# Nanobody design against a phage baseplate protein

The target is a phage baseplate protein from Oceanospirillaceae.

Target sequence: MIGLSRKTGQLLSGWDYFTELAEDALTTQLGSREKRRDYGSRLPELLSRITGDDVLMLAKVYAAQTFVHPPNNLAHFFKADRILAGRHDTGLWLKISGIWQGKPVQFEVSVYANRP

Starting nanobody, numbered sequentially along the chain: QVQLVESGGGLVQAGGSLRLSCAASGFTISTAVLYWYRQAPGKEREWVAAIYPGIDETRYADSVKGRFTISRDNAKNTVYLQMNSLKPEDTAVYYCNVLVLPPHEPAEFYWGQGTQVTVSA

Structure prediction before any mutation:
């Protein structure tokens, strides 16, 4: 898979491009994109209640939801098998393991307050 | 040991119905995320339905929306997929899949072995 980086405008391929797509989907609030209101995740909802009792459980649930959500177009490429979640000073972090195109992989994503 | 055992598959004519069951052991389904997937011959395994523990929200792939219903029975520790108005394109092996959510540990996915559904024209 190949595409342009949203961060740099340079061509990315393979795993690097996938992880950028996954980060974008995980950090984009559902309903926030005018042309794609069904794209994204519910993870940004947790930032307003970051100290809540079930926040880390919900972070894992919402991350898992993102990977099967059809508008995000991630499920064909990646099957998640393990999700960790935690807090840091300005938001949430996720460590996600799974299978990408037959290979075991792992990546991290942070969801920060005031992210668009 | 987490185990998932699917049942209820079989041969059915188009327009018919089946109810799949997934019996879970080694964890409590009431706090887990529960999924159904399917894999047609020669195709990739695809997501079909999910049920989430928080607000008891359900989600469906567009191809099954309005025809399939995912549900759970917490007392029996069992997940169901009610499949109505079946079509030949629904022919696949159906898999139960779970995200187990321990309070202070990583969440992990587990798979069942699958049950065959065949829909004849």
């Amino acid at each position: 898979m190949i595409g342009l980086s949203r961060k740099t405008g340079q061509l990315l391929s393979g795993w690097d491009y996938f992880t950028e797509l996954a980060e974008d989907a995980l950090t984009t609030q559902l309903g926030s994109r005018e042309k794609r209101r069904d794209y994204g995740s519910r993870l940004p909802e947790l930032l307003s209640r970051i100290t809540g009792d079930d926040v880390l459980m919900l972070a894992k649930v919402y991350a898992a939801q993102t990977f099967v959500h059809p508008p995000n177009n991630l499920a064909h490429f990646f099957k998640a098998d393990r999700i960790l979640a935690g807090r840091h000073d300005t938001g949430l972090w996720l460590k996600i393991s799974g299978i990408w195109q037959g290979k075991p992989v792992q990546f991290e994503v942070s969801v920060y307050a005031n992210r668009p | 040991q987490v185990q998932l055992v699917e049942s209820g598959g079989g041969l059915v004519q188009a327009g018919g119905s089946l109810r799949l069951s997934c019996a879970a052991s080694g964890f409590t389904i009431s706090t887990a995320v529960l999924y159904w997937y399917r894999q047609a011959p020669g195709k990739e395994r695809e997501w079909v339905a999910a049920i989430y523990p928080g607000i008891d929200e359900t989600r469906y792939a567009d191809s099954v929306k309005g025809r399939f219903t995912i549900s759970r029975d917490n007392a029996k520790n069992t997940v169901y997929l009610q499949m109505n108005s079946l079509k030949p394109e629904d022919t696949a092996v159906y898999y139960c899949n779970v995200l187990v959510l321990p309070p202070h540990e990583p969440a992990e996915f587990y798979w069942g072995q699958g049950t065959q559904v065949t829909v004849s024209a």

Every structure and binding effect described here is a computational prediction, not a measurement.

Mutant 1. The swap is Y52F in the binder's CDR2, where the tyrosine lies against the target's helical residues V61 and Q65. As a result of Y52F, predicted affinity increases sharply, and this mutant becomes the current lead. The phenylalanine rests on target A64, Q65 and V68. Elsewhere, binder Y37 meets target K79, binder W47 reaches target A75, and binder E57 hydrogen-bonds to target Q65. Losing the hydroxyl may let the ring settle on a mostly nonpolar stretch of helix, though the gain may owe as much to the wider adjustment.

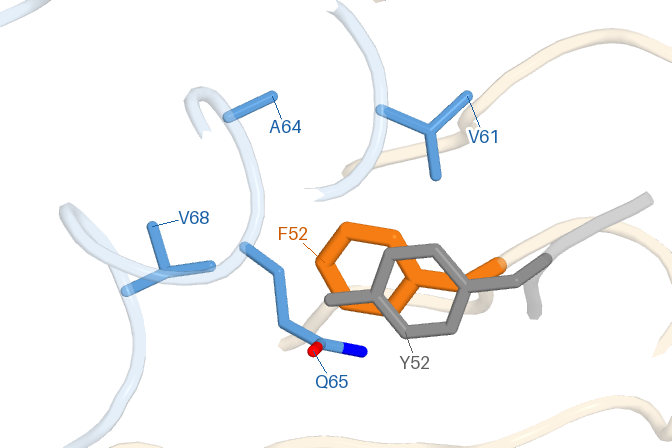
Y52F beside target V61, A64, Q65 and V68, with the old side chain gray, the new one orange and target residues blue. Throughout, dashed lines are the polar contacts of just the one model drawn; some don't hold up in repeat predictions, and the text doesn't count them.

Mutant 2. F109Y adds a hydroxyl to a CDR3 ring that contacts K79, A80 and D81 on a target strand, at a position whose backbone hydrogen-bonds to that of D81. Carrying F109Y, the binder is predicted to bind far less well than the current lead. It has no reliable docked position, so new contacts cannot be read. The ring may sit too snugly to accommodate an extra polar group.

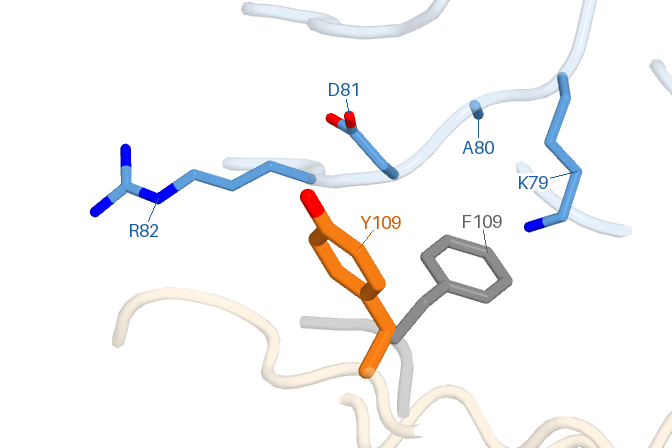
F109Y, with the two binders superposed, near target K79, A80, D81 and R82.

Mutant 3. N97W replaces an asparagine at the base of CDR3 that hydrogen-bonds to target K79. With N97W, the modelled complex seems much more loosely bound, and the swap is dropped. The binder's placement becomes uncertain. Tryptophan lacks the amide oxygen that can accept a hydrogen bond from lysine, and its bulk probably crowds the site.

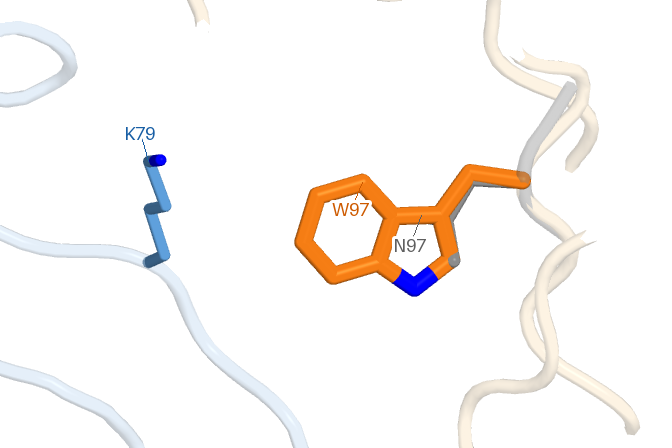
N97W near target K79.

Mutant 4. A107S alters a CDR3 alanine that touches target K60 and pairs backbone to backbone with target I83. A107S probably improves binding, according to the prediction, and the mutant takes over as the current lead. In this model the serine only grazes target D81, and the alanine's contacts are not seen. Serine stays small while adding a hydrogen-bonding group, but these contacts do not explain the gain.

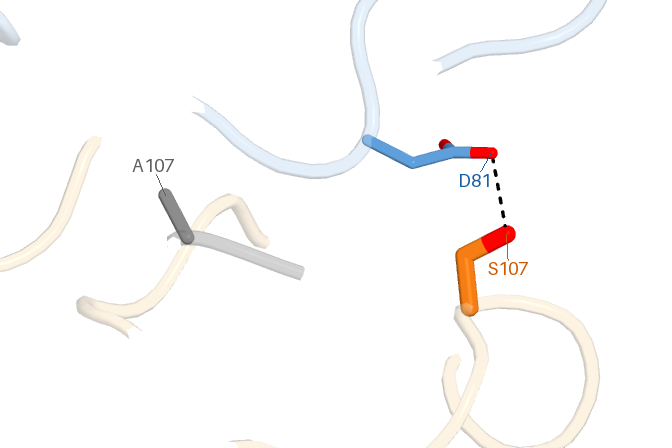
A107S, with the two binders superposed, near target D81.

Mutant 5. Two CDR3 swaps come together, L99H and L101I. L99 makes only glancing contact with target A64 and I83, while L101 lies on target M57 and K60. The model says the pair greatly weakens the interface with the target, and neither swap is kept. No dependable binding arrangement emerges. A polar ring between nonpolar residues could be costly, as could a reshaped side chain at 101, but this mutant cannot separate the two.

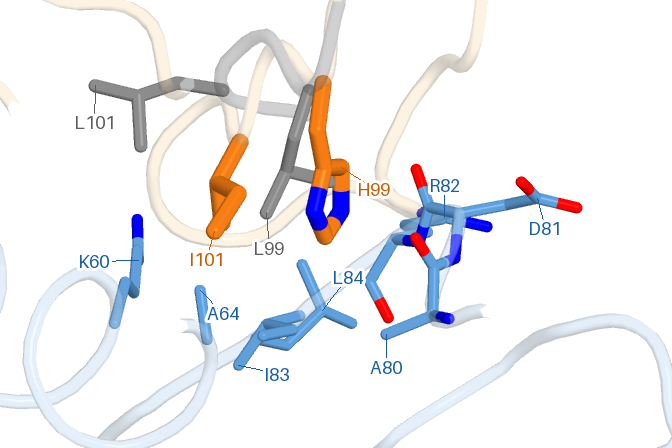
L99H and L101I, with the two binders superposed, near target K60, A64 and the strand from A80 to L84.

Mutant 6. G54I puts a branched side chain on a CDR2 glycine that has no consistent contact with the target. As a result of G54I, computed affinity decreases steeply, so the current lead keeps its glycine. The model cannot place the mutant with any certainty. Replacing glycine restricts the backbone, which may matter in this particular design, but there is no lost glycine contact to account for the result.

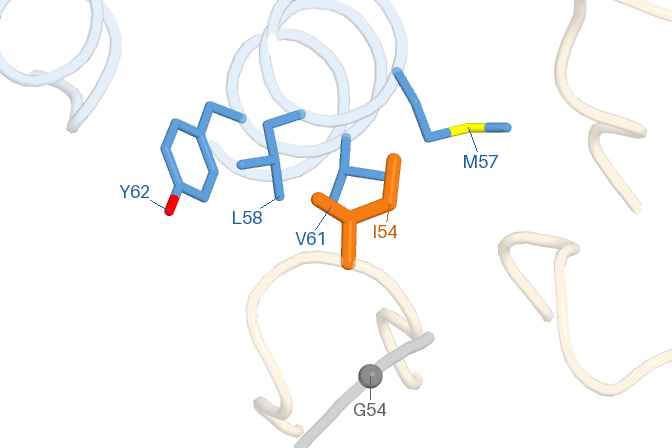
G54I, with the two binders superposed, near target M57, L58, V61 and Y62.

Mutant 7. F52H and N97S are made together. The CDR2 phenylalanine covers target A64, Q65 and V68, and the CDR3 asparagine hydrogen-bonds to target K79. Carrying both, the binder is expected to be severely impaired in binding relative to the current lead, which stays. Its position on the target is unresolved. Histidine is smaller and more polar than phenylalanine, and serine may be too short to reach the lysine, so either could be responsible.

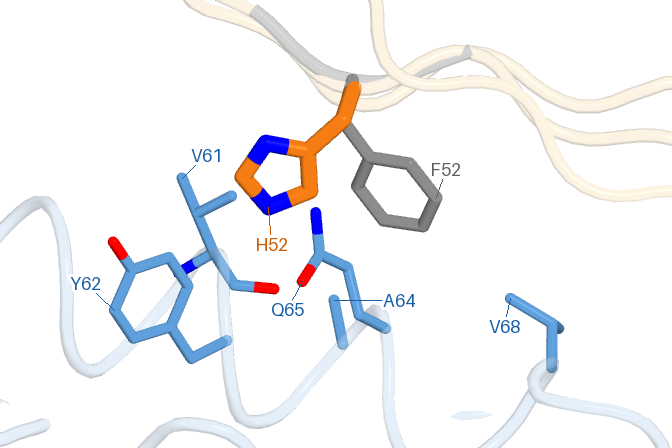
F52H, with the two binders superposed, near target V61, Y62, A64, Q65 and V68.

Mutant 8. R59Y replaces a CDR2 arginine that lies against target V68 and H69 and hydrogen-bonds to H69. With R59Y, the predicted complex seems far more loosely bound, and the arginine is retained. The tyrosine still touches target V68 and H69 and adds P70, but the hydrogen bond is gone. The flexible polar arginine apparently offers this loop something that extra ring contact cannot replace.

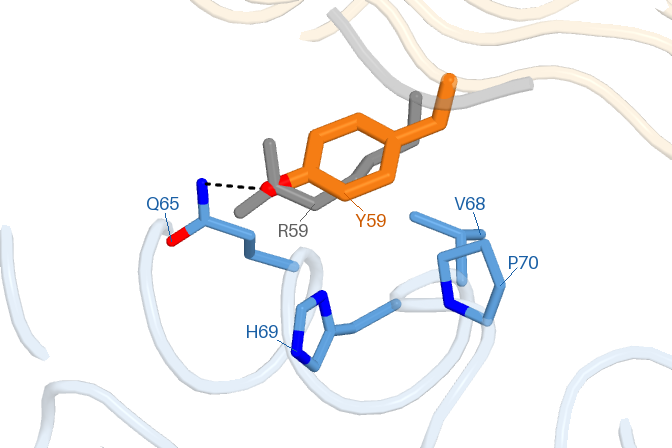
R59Y near target Q65, V68, H69 and P70.

Mutant 9. L101E introduces an acid where the CDR3 leucine rests on target M57 and K60. L101E is predicted to impair binding heavily and is not carried forward. No convincing complex forms in the model. A nearby lysine might seem a good partner for glutamate, but the leucine probably uses the lysine's hydrocarbon stem and the methionine as one greasy surface, where a charge is costly to bury.

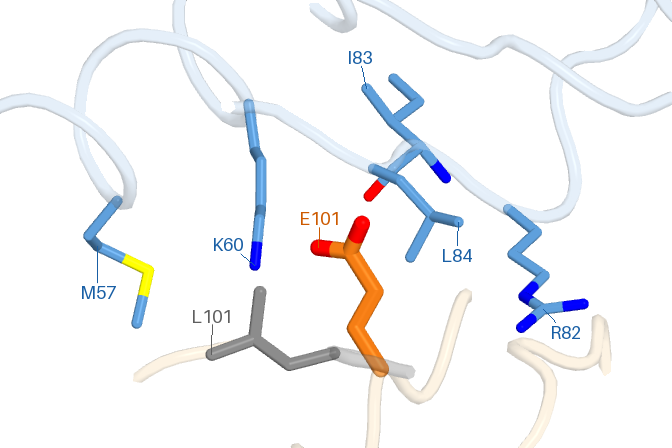
L101E, with the two binders superposed, near target M57, K60, R82, I83 and L84.

Mutant 10. F52T and R59A shorten two CDR2 side chains. F52 sits on target A64, Q65 and V68, while R59 contacts target V68 and H69, with a hydrogen bond to the latter. The model says the two swaps weaken the interface drastically, leaving the current lead in place. The docking is too uncertain to interpret. Both swaps remove material from the patch around target V68, and their shares of the loss are unknown.

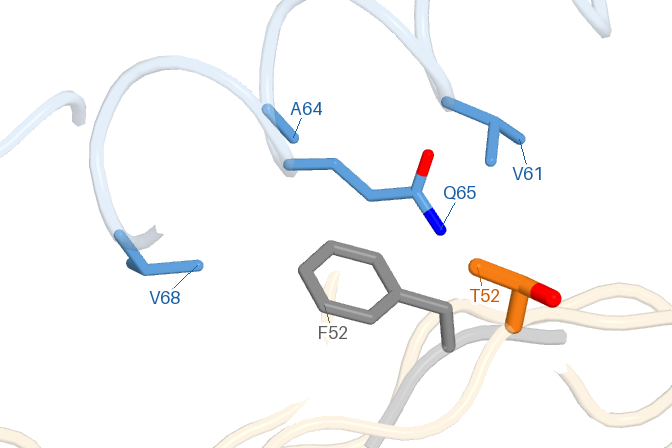
F52T near target V61, A64, Q65 and V68.

Mutant 11. A50L enlarges a CDR2 alanine that just brushes target V68. As a result of A50L, predicted affinity falls a long way, and the swap is discarded. The mutant finds no well-defined seat on the target. Binder W47, F52 and R59 already surround that valine, so the alanine's light contact may not signal room for a leucine.

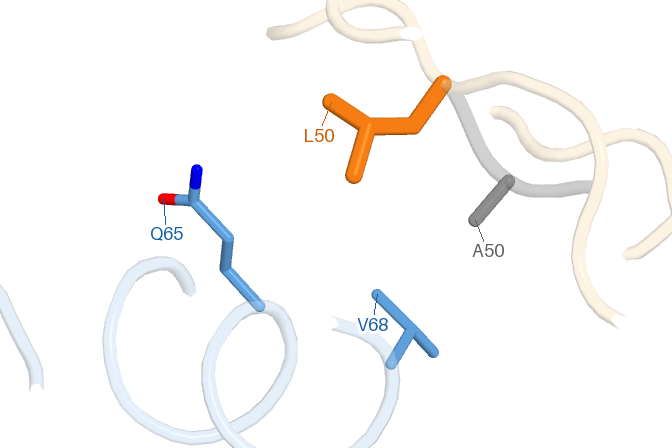
A50L near target Q65 and V68.

Mutant 12. L101I is now made alone, at the CDR3 leucine that contacts target M57 and K60. Carrying L101I, the binder is essentially unchanged in predicted binding, and the current lead stays. The isoleucine keeps target M57 but not K60, and binder F52 loses touch with target A64. Another aliphatic side chain seems adequate here. This points to L99H, alone or in combination, as the problem in mutant 5.

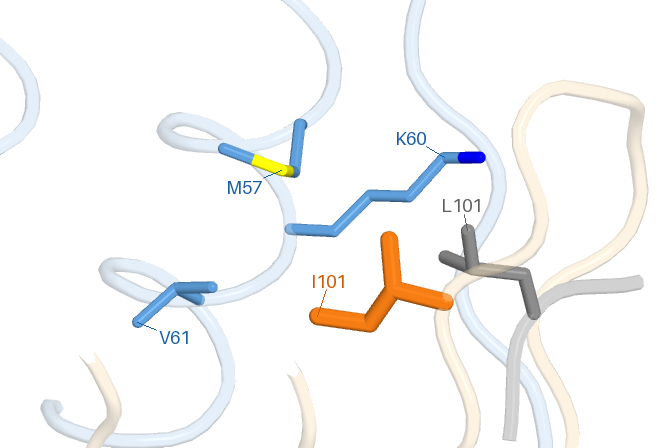
L101I near target M57, K60 and V61.

Mutant 13. G54I in CDR2 is paired with P102R in CDR3. The glycine has no regular target partner, and the proline only skims target K60. With both swaps, the modelled complex seems more tightly bound, and this mutant becomes the current lead. I54 lies on target M57, the backbone of R102 hydrogen-bonds to target K60, and binder I55 gains contacts with target V61 and Y62. Since G54I alone does badly in the same background, its effect appears to depend on P102R. Removing the proline may free CDR3 to adjust as CDR2 covers more of the helix. P102R is not tested alone, so the gain belongs to the pair.

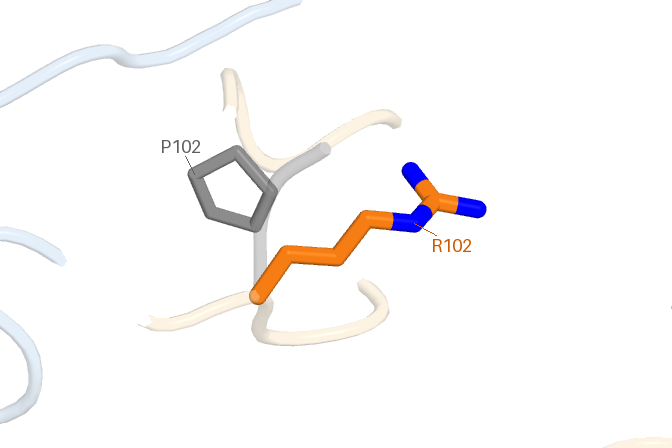
P102R, with the two binders superposed and no target residue close enough to be drawn.

Mutant 14. S107R replaces the CDR3 serine, which in the current lead touches and hydrogen-bonds to target K60 and pairs with the backbone of target I83. The prediction is that S107R badly impairs binding, so the serine remains. No trustworthy pose is found. Alanine and serine both fit here, which suggests a tight spot, and arginine would also bring a positive charge next to the lysine.

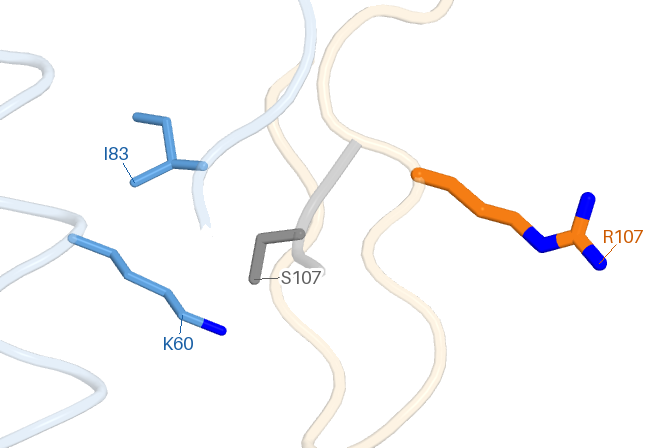
S107R, with the two binders superposed, near target K60 and I83.

Mutant 15. F109P removes the CDR3 ring that now contacts target A80, D81 and I83, at the position paired with the backbone of D81. The model says F109P greatly weakens the interface with the target, and it is set aside. The binder no longer docks in a definite way. Proline has no backbone NH to donate and cannot fill the ring's space, so it probably disturbs both strand pairing and packing.

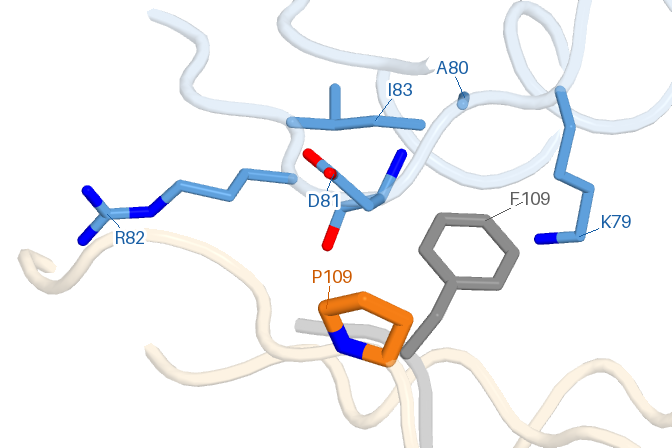
F109P, with the two binders superposed, near the target strand from K79 to I83.

Mutant 16. F52Y restores the original CDR2 tyrosine in place of the phenylalanine on target A64, Q65 and V68. With this reversal, predicted affinity holds about level, and the current lead keeps F52. The tyrosine returns to target V61 and Q65, while binder Y35 gains a hydrogen bond to the backbone of target A64. The large advantage of phenylalanine in mutant 1 thus seems to depend on context, and the intervening swaps may make either ring workable.

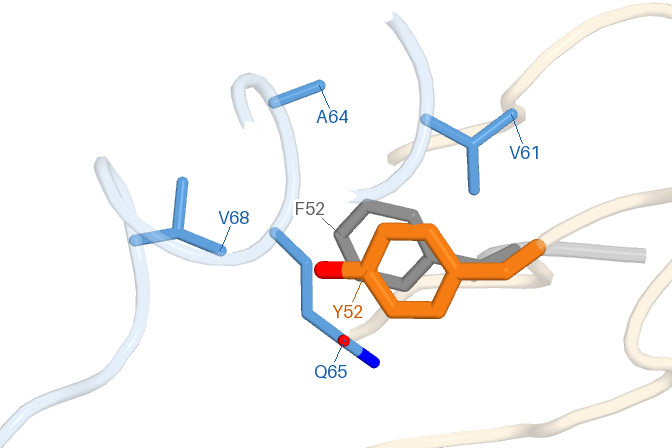
F52Y near target V61, A64, Q65 and V68.

Mutant 17. I54W enlarges the CDR2 isoleucine that rests on target M57. Carrying I54W, the binder is expected to bind about as well as the current lead, and the swap is not adopted. The tryptophan reaches both M57 and V61 of the target, but binder I55 loses V61 and binder F52 loses target A64. The larger ring seems to trade contacts with its neighbors for no net gain.

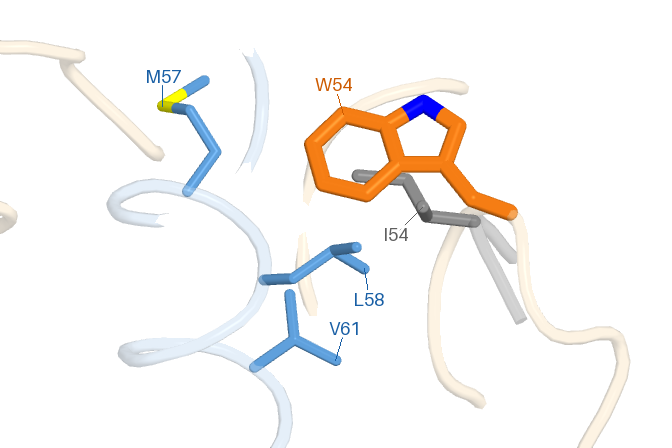
I54W near target M57, L58 and V61.

Mutant 18. L101H replaces the CDR3 leucine, which now touches target M57, K60 and V61. With L101H, the computed complex seems much more loosely bound, and the current lead is unchanged. The mutant cannot be placed reliably. Histidine joins glutamate in faring poorly where isoleucine is tolerated, which suggests that this patch needs a nonpolar side chain.

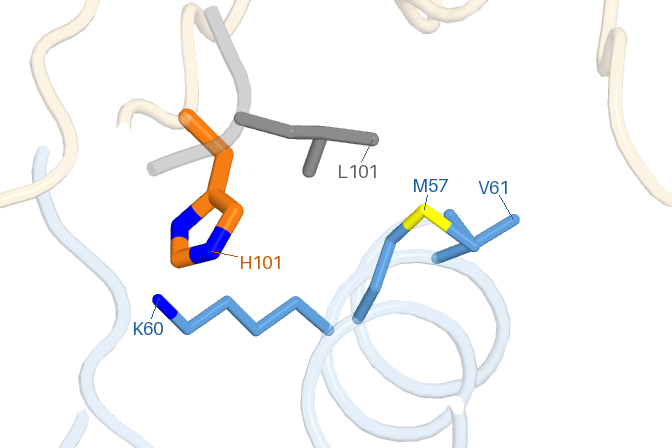
L101H, with the two binders superposed, near target M57, K60 and V61.

The best design overall is mutant 13, which carries Y52F, G54I, P102R and A107S. It is predicted to bind far better than the starting nanobody, and its interface is modelled with confidence.

Final sequence: QVQLVESGGGLVQAGGSLRLSCAASGFTISTAVLYWYRQAPGKEREWVAAIFPIIDETRYADSVKGRFTISRDNAKNTVYLQMNSLKPEDTAVYYCNVLVLRPHEPSEFYWGQGTQVTVSA

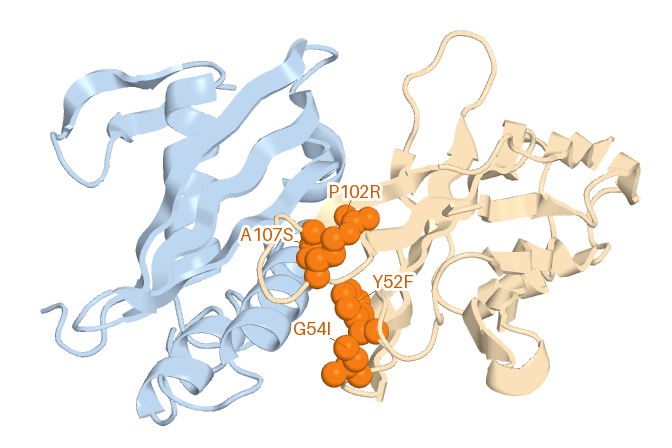
The whole final complex, with the target pale blue, the binder pale orange and the side chains that differ from the start as orange spheres.

The predictions favor a binder that covers the target's helical face from M57 to V68 with nonpolar side chains. That means leucine or isoleucine at binder 101, phenylalanine at 52 (or tyrosine in the final background), and isoleucine or tryptophan at 54, which is favored only alongside P102R. Binder I55 extends this cover to target V61 and Y62, and binder Y35 and W47 close around target V68.

They also favor CDR3 pairing with the target strand, through the backbones of binder 107 and 109 against target I83 and D81. Position 107 does best small, preferably as serine, and 109 as phenylalanine. Among the polar contacts, the mutants support keeping binder R59 at target H69 and binder N97 at target K79. The salt bridges from binder E57 to target R42 and from binder E108 to target R82 appear in both the starting and final models but are untested.

The predictions argue against bulk at binder 50, 97 and 107, polar or charged side chains at 101, tyrosine or proline at 109, tyrosine at 59 and, less directly, histidine at 99. Effects at 52 and 54 vary with the rest of the binder, so swaps there are best judged again in each new background.